# Design review: a minibinder against barstar

The target is barstar, the RNase (barnase) inhibitor, from *Zymobacter palmae*.

Target sequence: MSIAIIEGKAIEKEKDVYVQVASQIDFGVGYGYNYHAFLDRLGYDLERPIHIVWKDHAVSKDVLGRDFDRLVDLMEQIKRDDERFCPEGERFTFSLE

Starting binder: NKGVIAMLYRQQRSLRRGVRQLLHDSGVDPEKIMDMMAFMTSEFHRVLEAIADADEAGEPLSDEEIAELVRDLLQKISDGVEELLQ

The two are predicted to dock like this:
Amino acid sequence: MSIAIIEGKAIEKEKDVYVQVASQIDFGVGYGYNYHAFLDRLGYDLERPIHIVWKDHAVSKDVLGRDFDRLVDLMEQIKRDDERFCPEGERFTFSLE
Amino acid sequence: NKGVIAMLYRQQRSLRRGVRQLLHDSGVDPEKIMDMMAFMTSEFHRVLEAIADADEAGEPLSDEEIAELVRDLLQKISDGVEELLQ
Repeated sequence: MSIAIIEGKAIEKEKDVYVQVASQIDFGVGYGYNYHAFLDRLGYDLERPIHIVWKDHAVSKDVLGRDFDRLVDLMEQIKRDDERFCPEGERFTFSLE
Repeated sequence: NKGVIAMLYRQQRSLRRGVRQLLHDSGVDPEKIMDMMAFMTSEFHRVLEAIADADEAGEPLSDEEIAELVRDLLQKISDGVEELLQ
């Protein structure tokens, strides 16, 4: 089980999300710390199970605006793909706290 | 065919990491590596959806039909890797 915590009060820009998560889960060689790299590695490289907790997510939403919504939609897409193709216990999940 | 789907989905991760590492260590341009990774994901998704869609429709693919899809998938990946390593 890999777990990463996003400290929502410490998020000032989109890249801060990528940096925080990659400091806790190894995203591999050449990781680019951007939206497409995050989707690519989190969705299709990393072994399951994985859980991400976005603490104080409302603070991040105020700061990031539409970029927050985009990142949540990205994680929801990965979660739904895993639900379709993986047994329970071998999935990516996340929670907004 | 849930077992085959789960196995292919899991194997995608291992194969992507292996191919990424090989291309990286061979000095392939990072943008071309990214394109190859996206290509692999697209091809795996096409195969996984074909198998899953058939199951959900009540008309599961036969073992031979699945083998043909997987064979085609692996050939395309092999061809792409060889092209990048030239």

Every structure and outcome here comes from computational prediction, and none was measured in a lab.

## Round 1: arginine 10 to histidine

Arg10, on the binder's first helix, forms a salt bridge with target Glu90. With histidine there, the binder may well bind about as before, and the change is not kept. His10 loses the bridge and only grazes target Glu47, suggesting that this charge pair is dispensable.

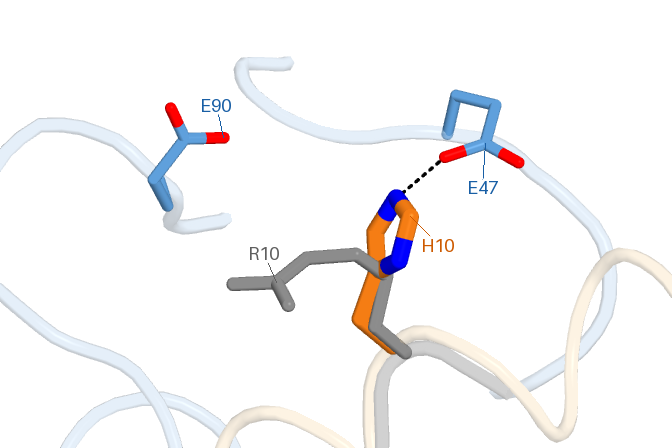
Binder arginine 10 (gray, old) to histidine (orange, new), with target Glu47 and Glu90 in blue. Each close-up shows one of several predicted models, with close polar atoms joined by dashes; the text follows the consensus of the predictions, so the two can differ.

## Round 2: arginine 17 to asparagine, glutamate 49 to aspartate

Binder Arg17, on the first helix, lies against target Asp45 and Glu47, hydrogen-bonding to the former's backbone and pairing with the latter's charge. Glu49, on the second helix, brushes target Arg84 and Phe85. In silico, the variant's affinity falls far below the running best, and both changes are dropped.

Asn17 keeps only the backbone bond, while Asp49 gains a salt bridge to target Arg84. Binder Arg16 and Arg20 also lose bonds to target Asp40. Removing a long, positive side chain from an acidic patch is the likelier cause, though neither change is tested alone.

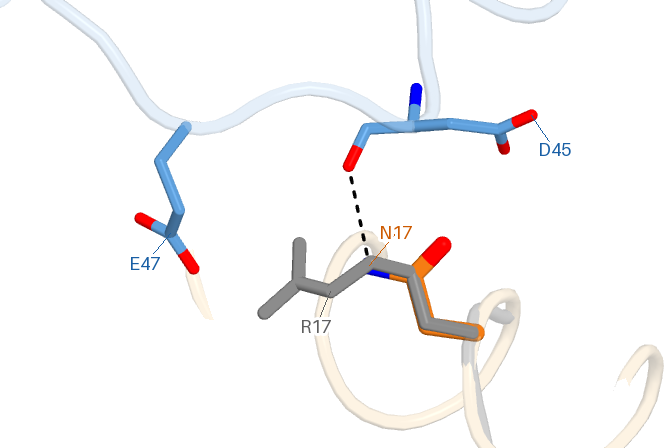
Arginine 17 to asparagine, with target Asp45 and Glu47.

## Round 3: tyrosine 9 to tryptophan

Binder Tyr9, on the first helix, hydrogen-bonds to target Asp82 and rests against it, Phe85 and Cys86. Grafting tryptophan onto the running best improves its predicted grip, and the variant becomes the new running best.

Trp9 still bonds to target Asp82 and touches Phe85 and Cys86, but now also reaches Tyr44 and Asp81. The larger ring probably fills this site better while retaining a hydrogen-bond donor, outweighing the backbone bonds that binder Arg16 loses.

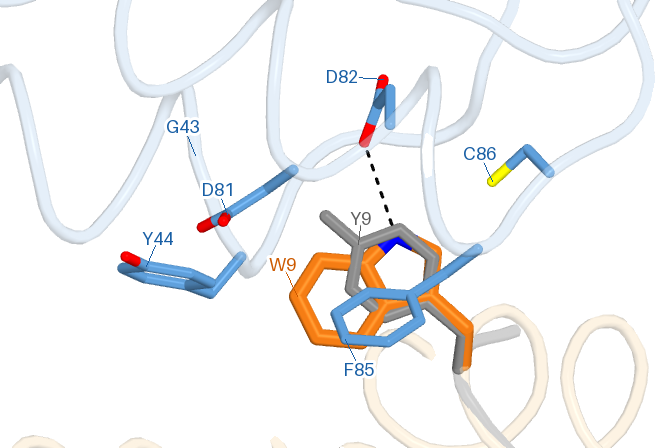
Tyrosine 9 to tryptophan, with target Gly43, Tyr44, Asp81, Asp82, Phe85 and Cys86.

## Round 4: arginine 13 to glutamine

Binder Arg13, midway along the first helix, hydrogen-bonds to the backbone of target Gly43, Tyr44 and Leu46 and forms a salt bridge with Asp82, despite lying near the like-charged Arg48. Basically, glutamine pushes predicted binding downward, so arginine stays.

Gln13 retains only the bond to target Leu46 and contact with Asp45, and binder Trp9 loses its hold on target Asp81 and Asp82. A shorter, neutral amide apparently cannot replace arginine's spread of hydrogen-bond donors.

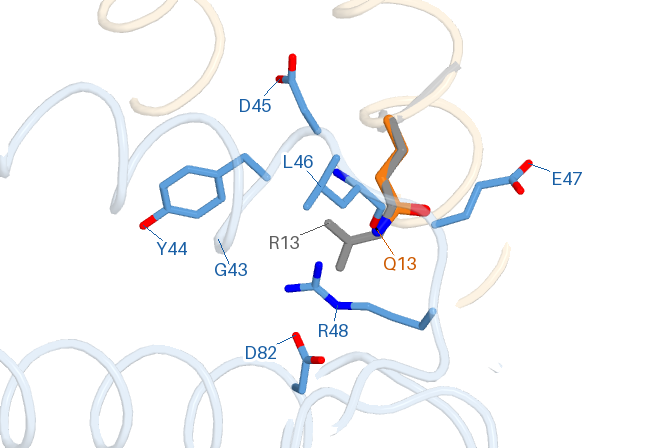
Arginine 13 to glutamine, with target Gly43 through Arg48 and Asp82.

## Round 5: histidine 24 to phenylalanine, threonine 41 to alanine

His24, late in the binder's first helix, touches target Val29, and Thr41, on the second, sits against target Tyr44. The pair seems to hurt predicted binding and is set aside.

Both new residues keep those partners, but binder Arg17 slips off target Asp45 and Trp9 off target Asp81. The binder may be seated differently, though this round cannot say which change is responsible.

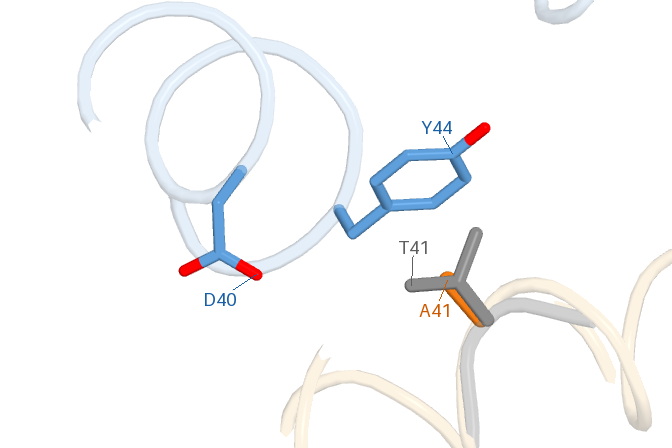
Threonine 41 to alanine, with target Asp40 and Tyr44.

## Round 6: alanine 52 to isoleucine

Ala52, on the binder's second helix, only just reaches target Arg84 and Phe85. There is reason to expect that isoleucine makes binding neither stronger nor weaker, and the running best stands.

Ile52 settles against target Phe85, while target Arg84 trades its salt bridges with binder Asp53 and Glu56 for one with Glu49. The gains and losses may cancel.

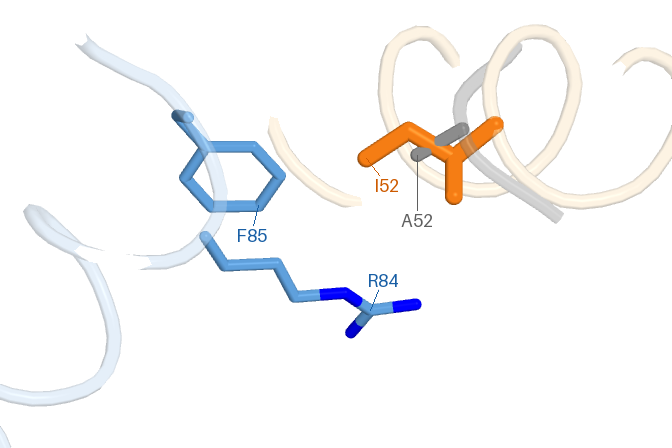
Alanine 52 to isoleucine, with target Arg84 and Phe85.

## Round 7: glutamine 21 to lysine, histidine 45 to arginine

Binder Gln21, on the first helix, grazes target Val29. Binder His45, on the second, leans on target Tyr44 and hydrogen-bonds to Asp81. With both changes, the binder is predicted to bind more avidly, and this becomes the running best.

Arg45 forms a salt bridge with target Asp81 and a hydrogen bond with Tyr44, whereas Lys21 finds no lasting partner. The new charge pair is the plausible explanation, but lysine's charge could also suit this acidic surface, and the two are not separated.

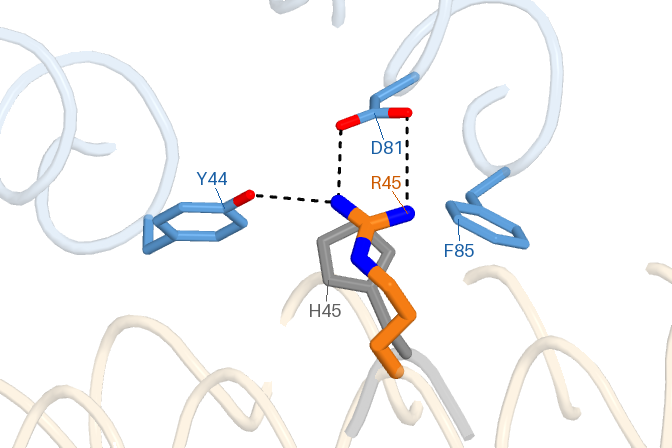
Histidine 45 to arginine, with target Tyr44, Asp81 and Phe85.

## Round 8: serine 14 to alanine

Ser14, on the binder's first helix, makes glancing contact with target Glu47. In silico, the alanine variant's affinity is on par with the running best, and it is not adopted. Ala14 makes the same faint contact, so the hydroxyl probably contributes little.

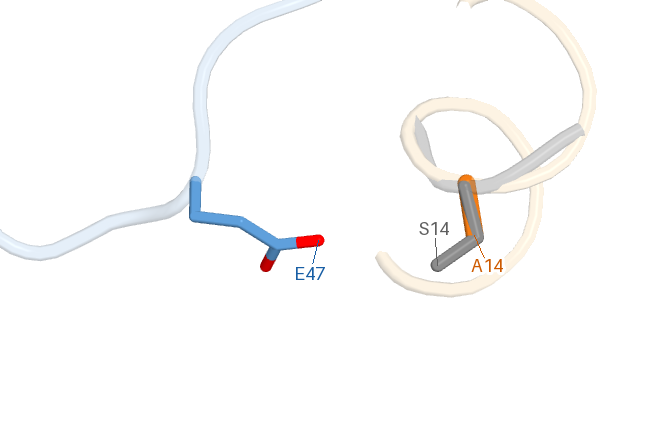
Serine 14 to alanine, with target Glu47.

## Round 9: threonine 41 to alanine

Binder Thr41, which rests on target Tyr44, now changes alone. Grafting alanine onto the running best loosens its predicted grip, so threonine remains.

Ala41 still touches target Tyr44, but binder Arg13 loses its backbone bonds to target Gly43 and Tyr44, and Trp9 leaves target Asp81. Binder Met34 meanwhile meets target Ala37 and Asp40. Threonine's extra bulk may hold the binder at the angle that Arg13 and Trp9 need.

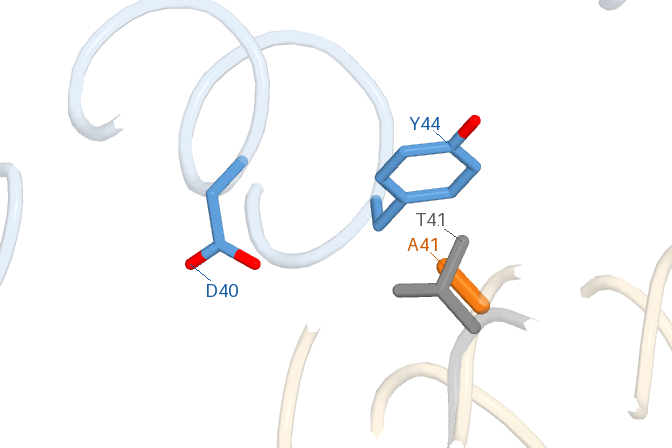
Threonine 41 to alanine, with target Asp40 and Tyr44.

## Round 10: isoleucine 77 to phenylalanine

Ile77, on the binder's third helix, has no persistent contact with the target. Basically, phenylalanine moves predicted binding nowhere, and it is not retained. Phe77 also stays clear of the target, which probably explains the result.

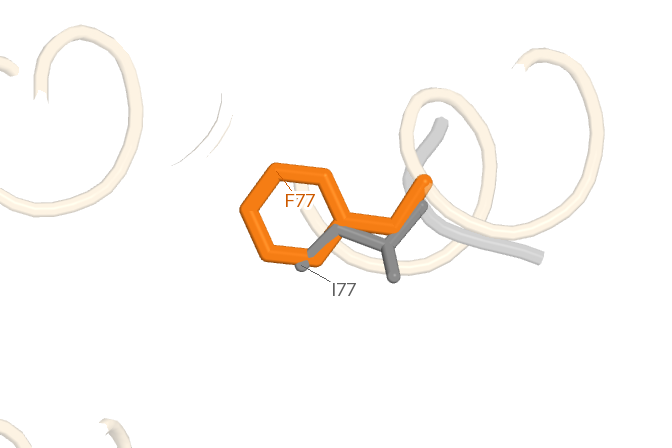
Isoleucine 77 to phenylalanine, with no target residue near enough to draw.

## Round 11: arginine 20 to proline, alanine 52 to glycine

Binder Arg20, on the first helix, forms salt bridges with target Asp40 and Asp45 while lying against Arg41. Binder Ala52 skims target Arg84 and Phe85. These changes seem to hurt predicted binding severely and are discarded.

The variant yields no reliable bound arrangement, so its contacts cannot be read. Proline removes the positive charge and disrupts helical hydrogen bonding, and glycine also tends to destabilize helices. Either or both could be responsible.

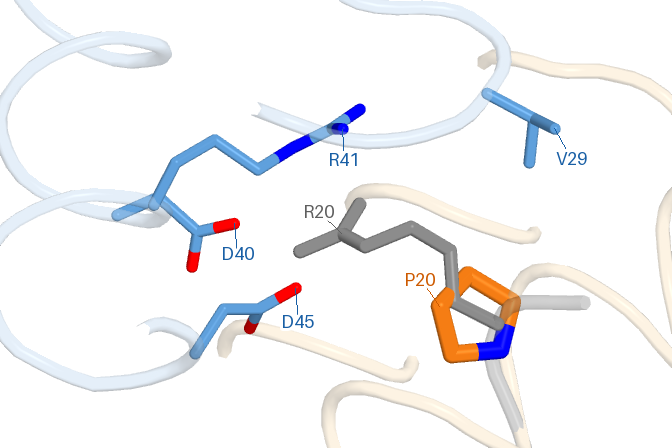
Arginine 20 to proline, with the variant laid onto the earlier design's pose beside target Val29, Asp40, Arg41 and Asp45.

## Round 12: histidine 24 to phenylalanine, threonine 41 to alanine

This pair returns on a binder that now carries Lys21 and Arg45, with His24 still on target Val29 and Thr41 on target Tyr44. There is reason to expect that it makes binding much weaker, and it is not carried forward.

Phe24 has no stable contact here. Ala41 still meets target Tyr44, but binder Arg13 and Trp9 suffer the same losses as in round 9. Alanine therefore probably explains part of the drop, while the contacts do not clearly account for its greater size.

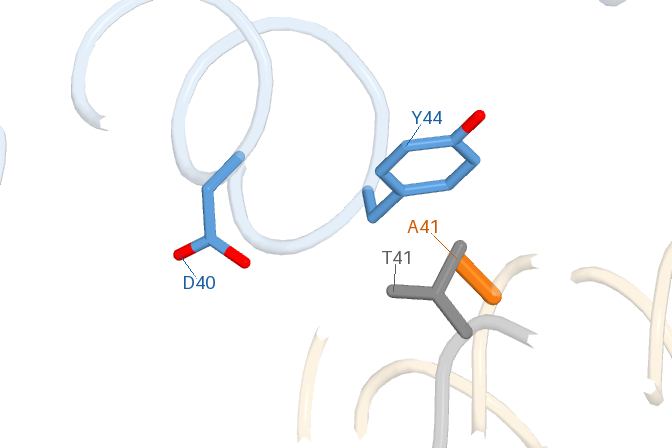
Threonine 41 to alanine, with target Asp40 and Tyr44.

## Round 13: arginine 13 to glutamine

In the running best, binder Arg13 still engages target Asp82 and the backbone of Gly43, Tyr44 and Leu46. With glutamine, the binder is expected to bind far less avidly, and arginine is kept.

Gln13 again holds only target Asp45 and Leu46, and binder Trp9 again loses target Asp81 and Asp82. The repetition suggests that Arg13 both anchors the binder and helps position the tryptophan.

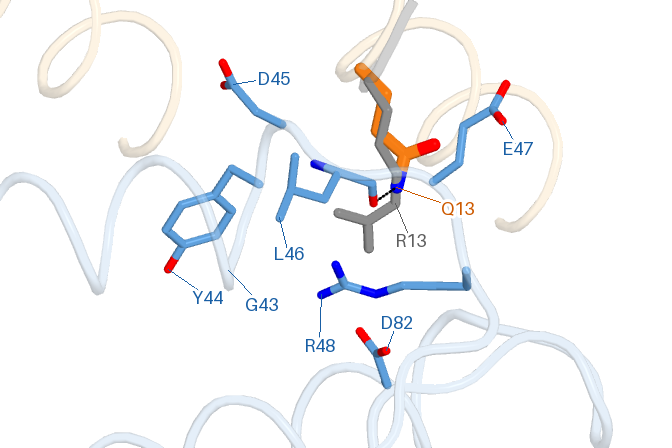
Arginine 13 to glutamine, with target Gly43 through Arg48 and Asp82.

## Round 14: glycine 18 to alanine

Gly18 sits in the binder's first helix without a regular target partner. In silico, the alanine variant's affinity roughly matches the running best, which is left as it is. Ala18 gains no contact, and alanine's usual advantage in helices brings no evident benefit.

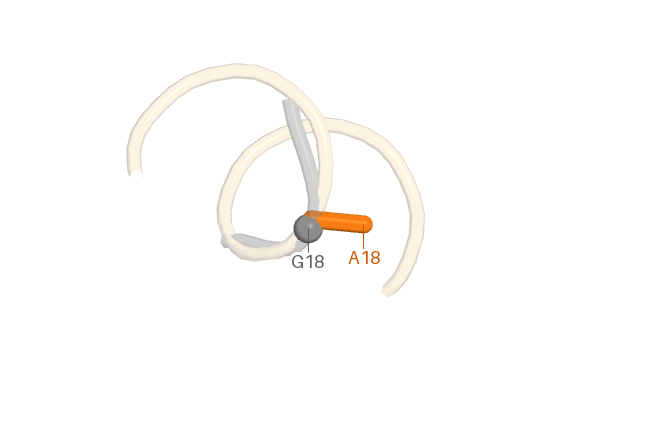
Glycine 18 to alanine, with no target residue near enough to draw.

## Round 15: arginine 45 to phenylalanine, aspartate 53 to tyrosine

On the binder's second helix, Arg45 bonds to target Tyr44 and Asp81, and Asp53 forms a salt bridge with target Arg84. Grafting both aromatic residues onto the running best greatly loosens its predicted grip, and neither is kept.

Phe45 turns to target Phe85, Tyr53 finds no partner, and binder Trp9 loses target Asp81, Asp82 and Cys86. Ring packing seems a poor substitute for these polar contacts, though the cost cannot be divided between the changes.

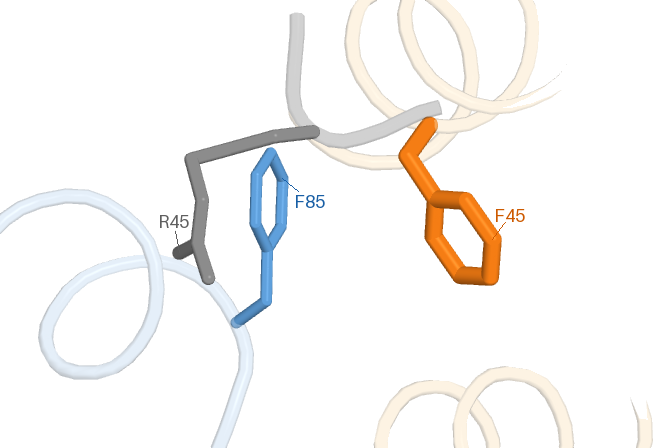
Arginine 45 to phenylalanine, with the old binder laid onto the new pose beside target Phe85.

## Round 16: histidine 24 to phenylalanine, glutamate 82 to arginine

Binder His24 touches target Val29, while binder Glu82, on the third helix, makes no lasting contact. Basically, the pair leaves predicted binding about where it was, and the running best stands.

Phe24 lies on target Val29 and Gly30, and Arg82 stays off the interface. Phenylalanine thus looks tolerable while Thr41 is present, further implicating alanine 41 in rounds 5 and 12.

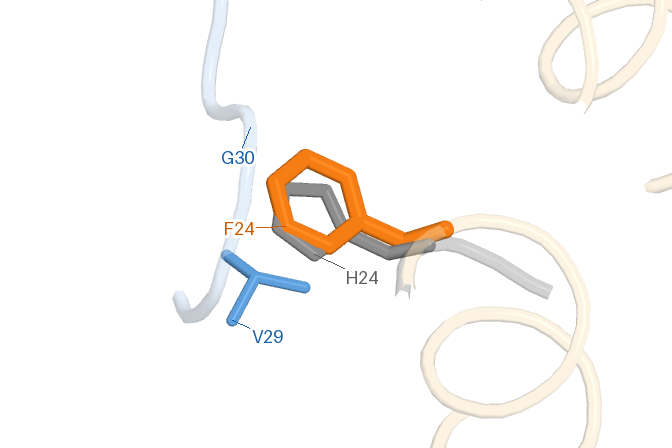
Histidine 24 to phenylalanine, with target Val29 and Gly30.

## The final design

The best design is the round 7 binder, carrying tyrosine 9 to tryptophan, glutamine 21 to lysine and histidine 45 to arginine. It is predicted to bind better than the start, with a confidently modelled interface.

Final binder: NKGVIAMLWRQQRSLRRGVRKLLHDSGVDPEKIMDMMAFMTSEFRRVLEAIADADEAGEPLSDEEIAELVRDLLQKISDGVEELLQ

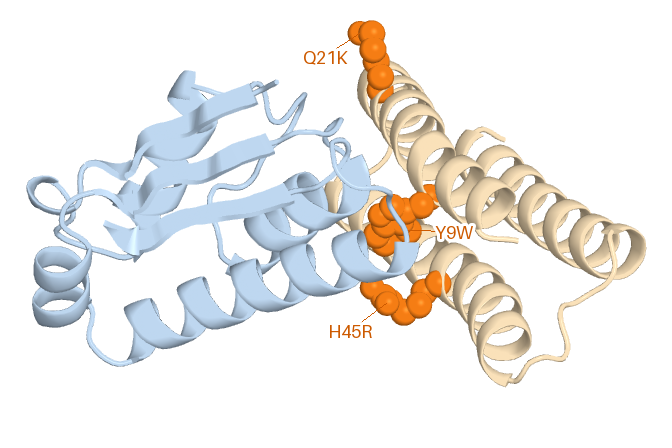
The whole final complex, with the target pale blue, the binder pale orange and side chains that differ from the start as orange spheres.

## What this target wants

The predictions favor a helix that presents arginines to the target's acidic surface. Binder Arg13 has the clearest support, tying target Asp82 to the backbone around Tyr44. Arg16, Arg17 and Arg20 cover target Asp40, Asp45 and Glu47, though none was changed alone.

Binder position 9 favors a large aromatic ring that can donate a hydrogen bond, with Ile5 and Leu48 joining it on target Phe85. On the second helix, the models favor threonine over alanine at 41, probably arginine at 45 facing target Asp81, and acidic residues opposite target Arg84.

The changes tried at binder positions 10, 14, 18 and 77, and isoleucine at 52, make little predicted difference. The predictions argue against shrinking Arg13 or Thr41 and, less directly, against neutralizing Arg17, putting proline or glycine into the contact helices, or trading the second helix's charge pairs for aromatic rings.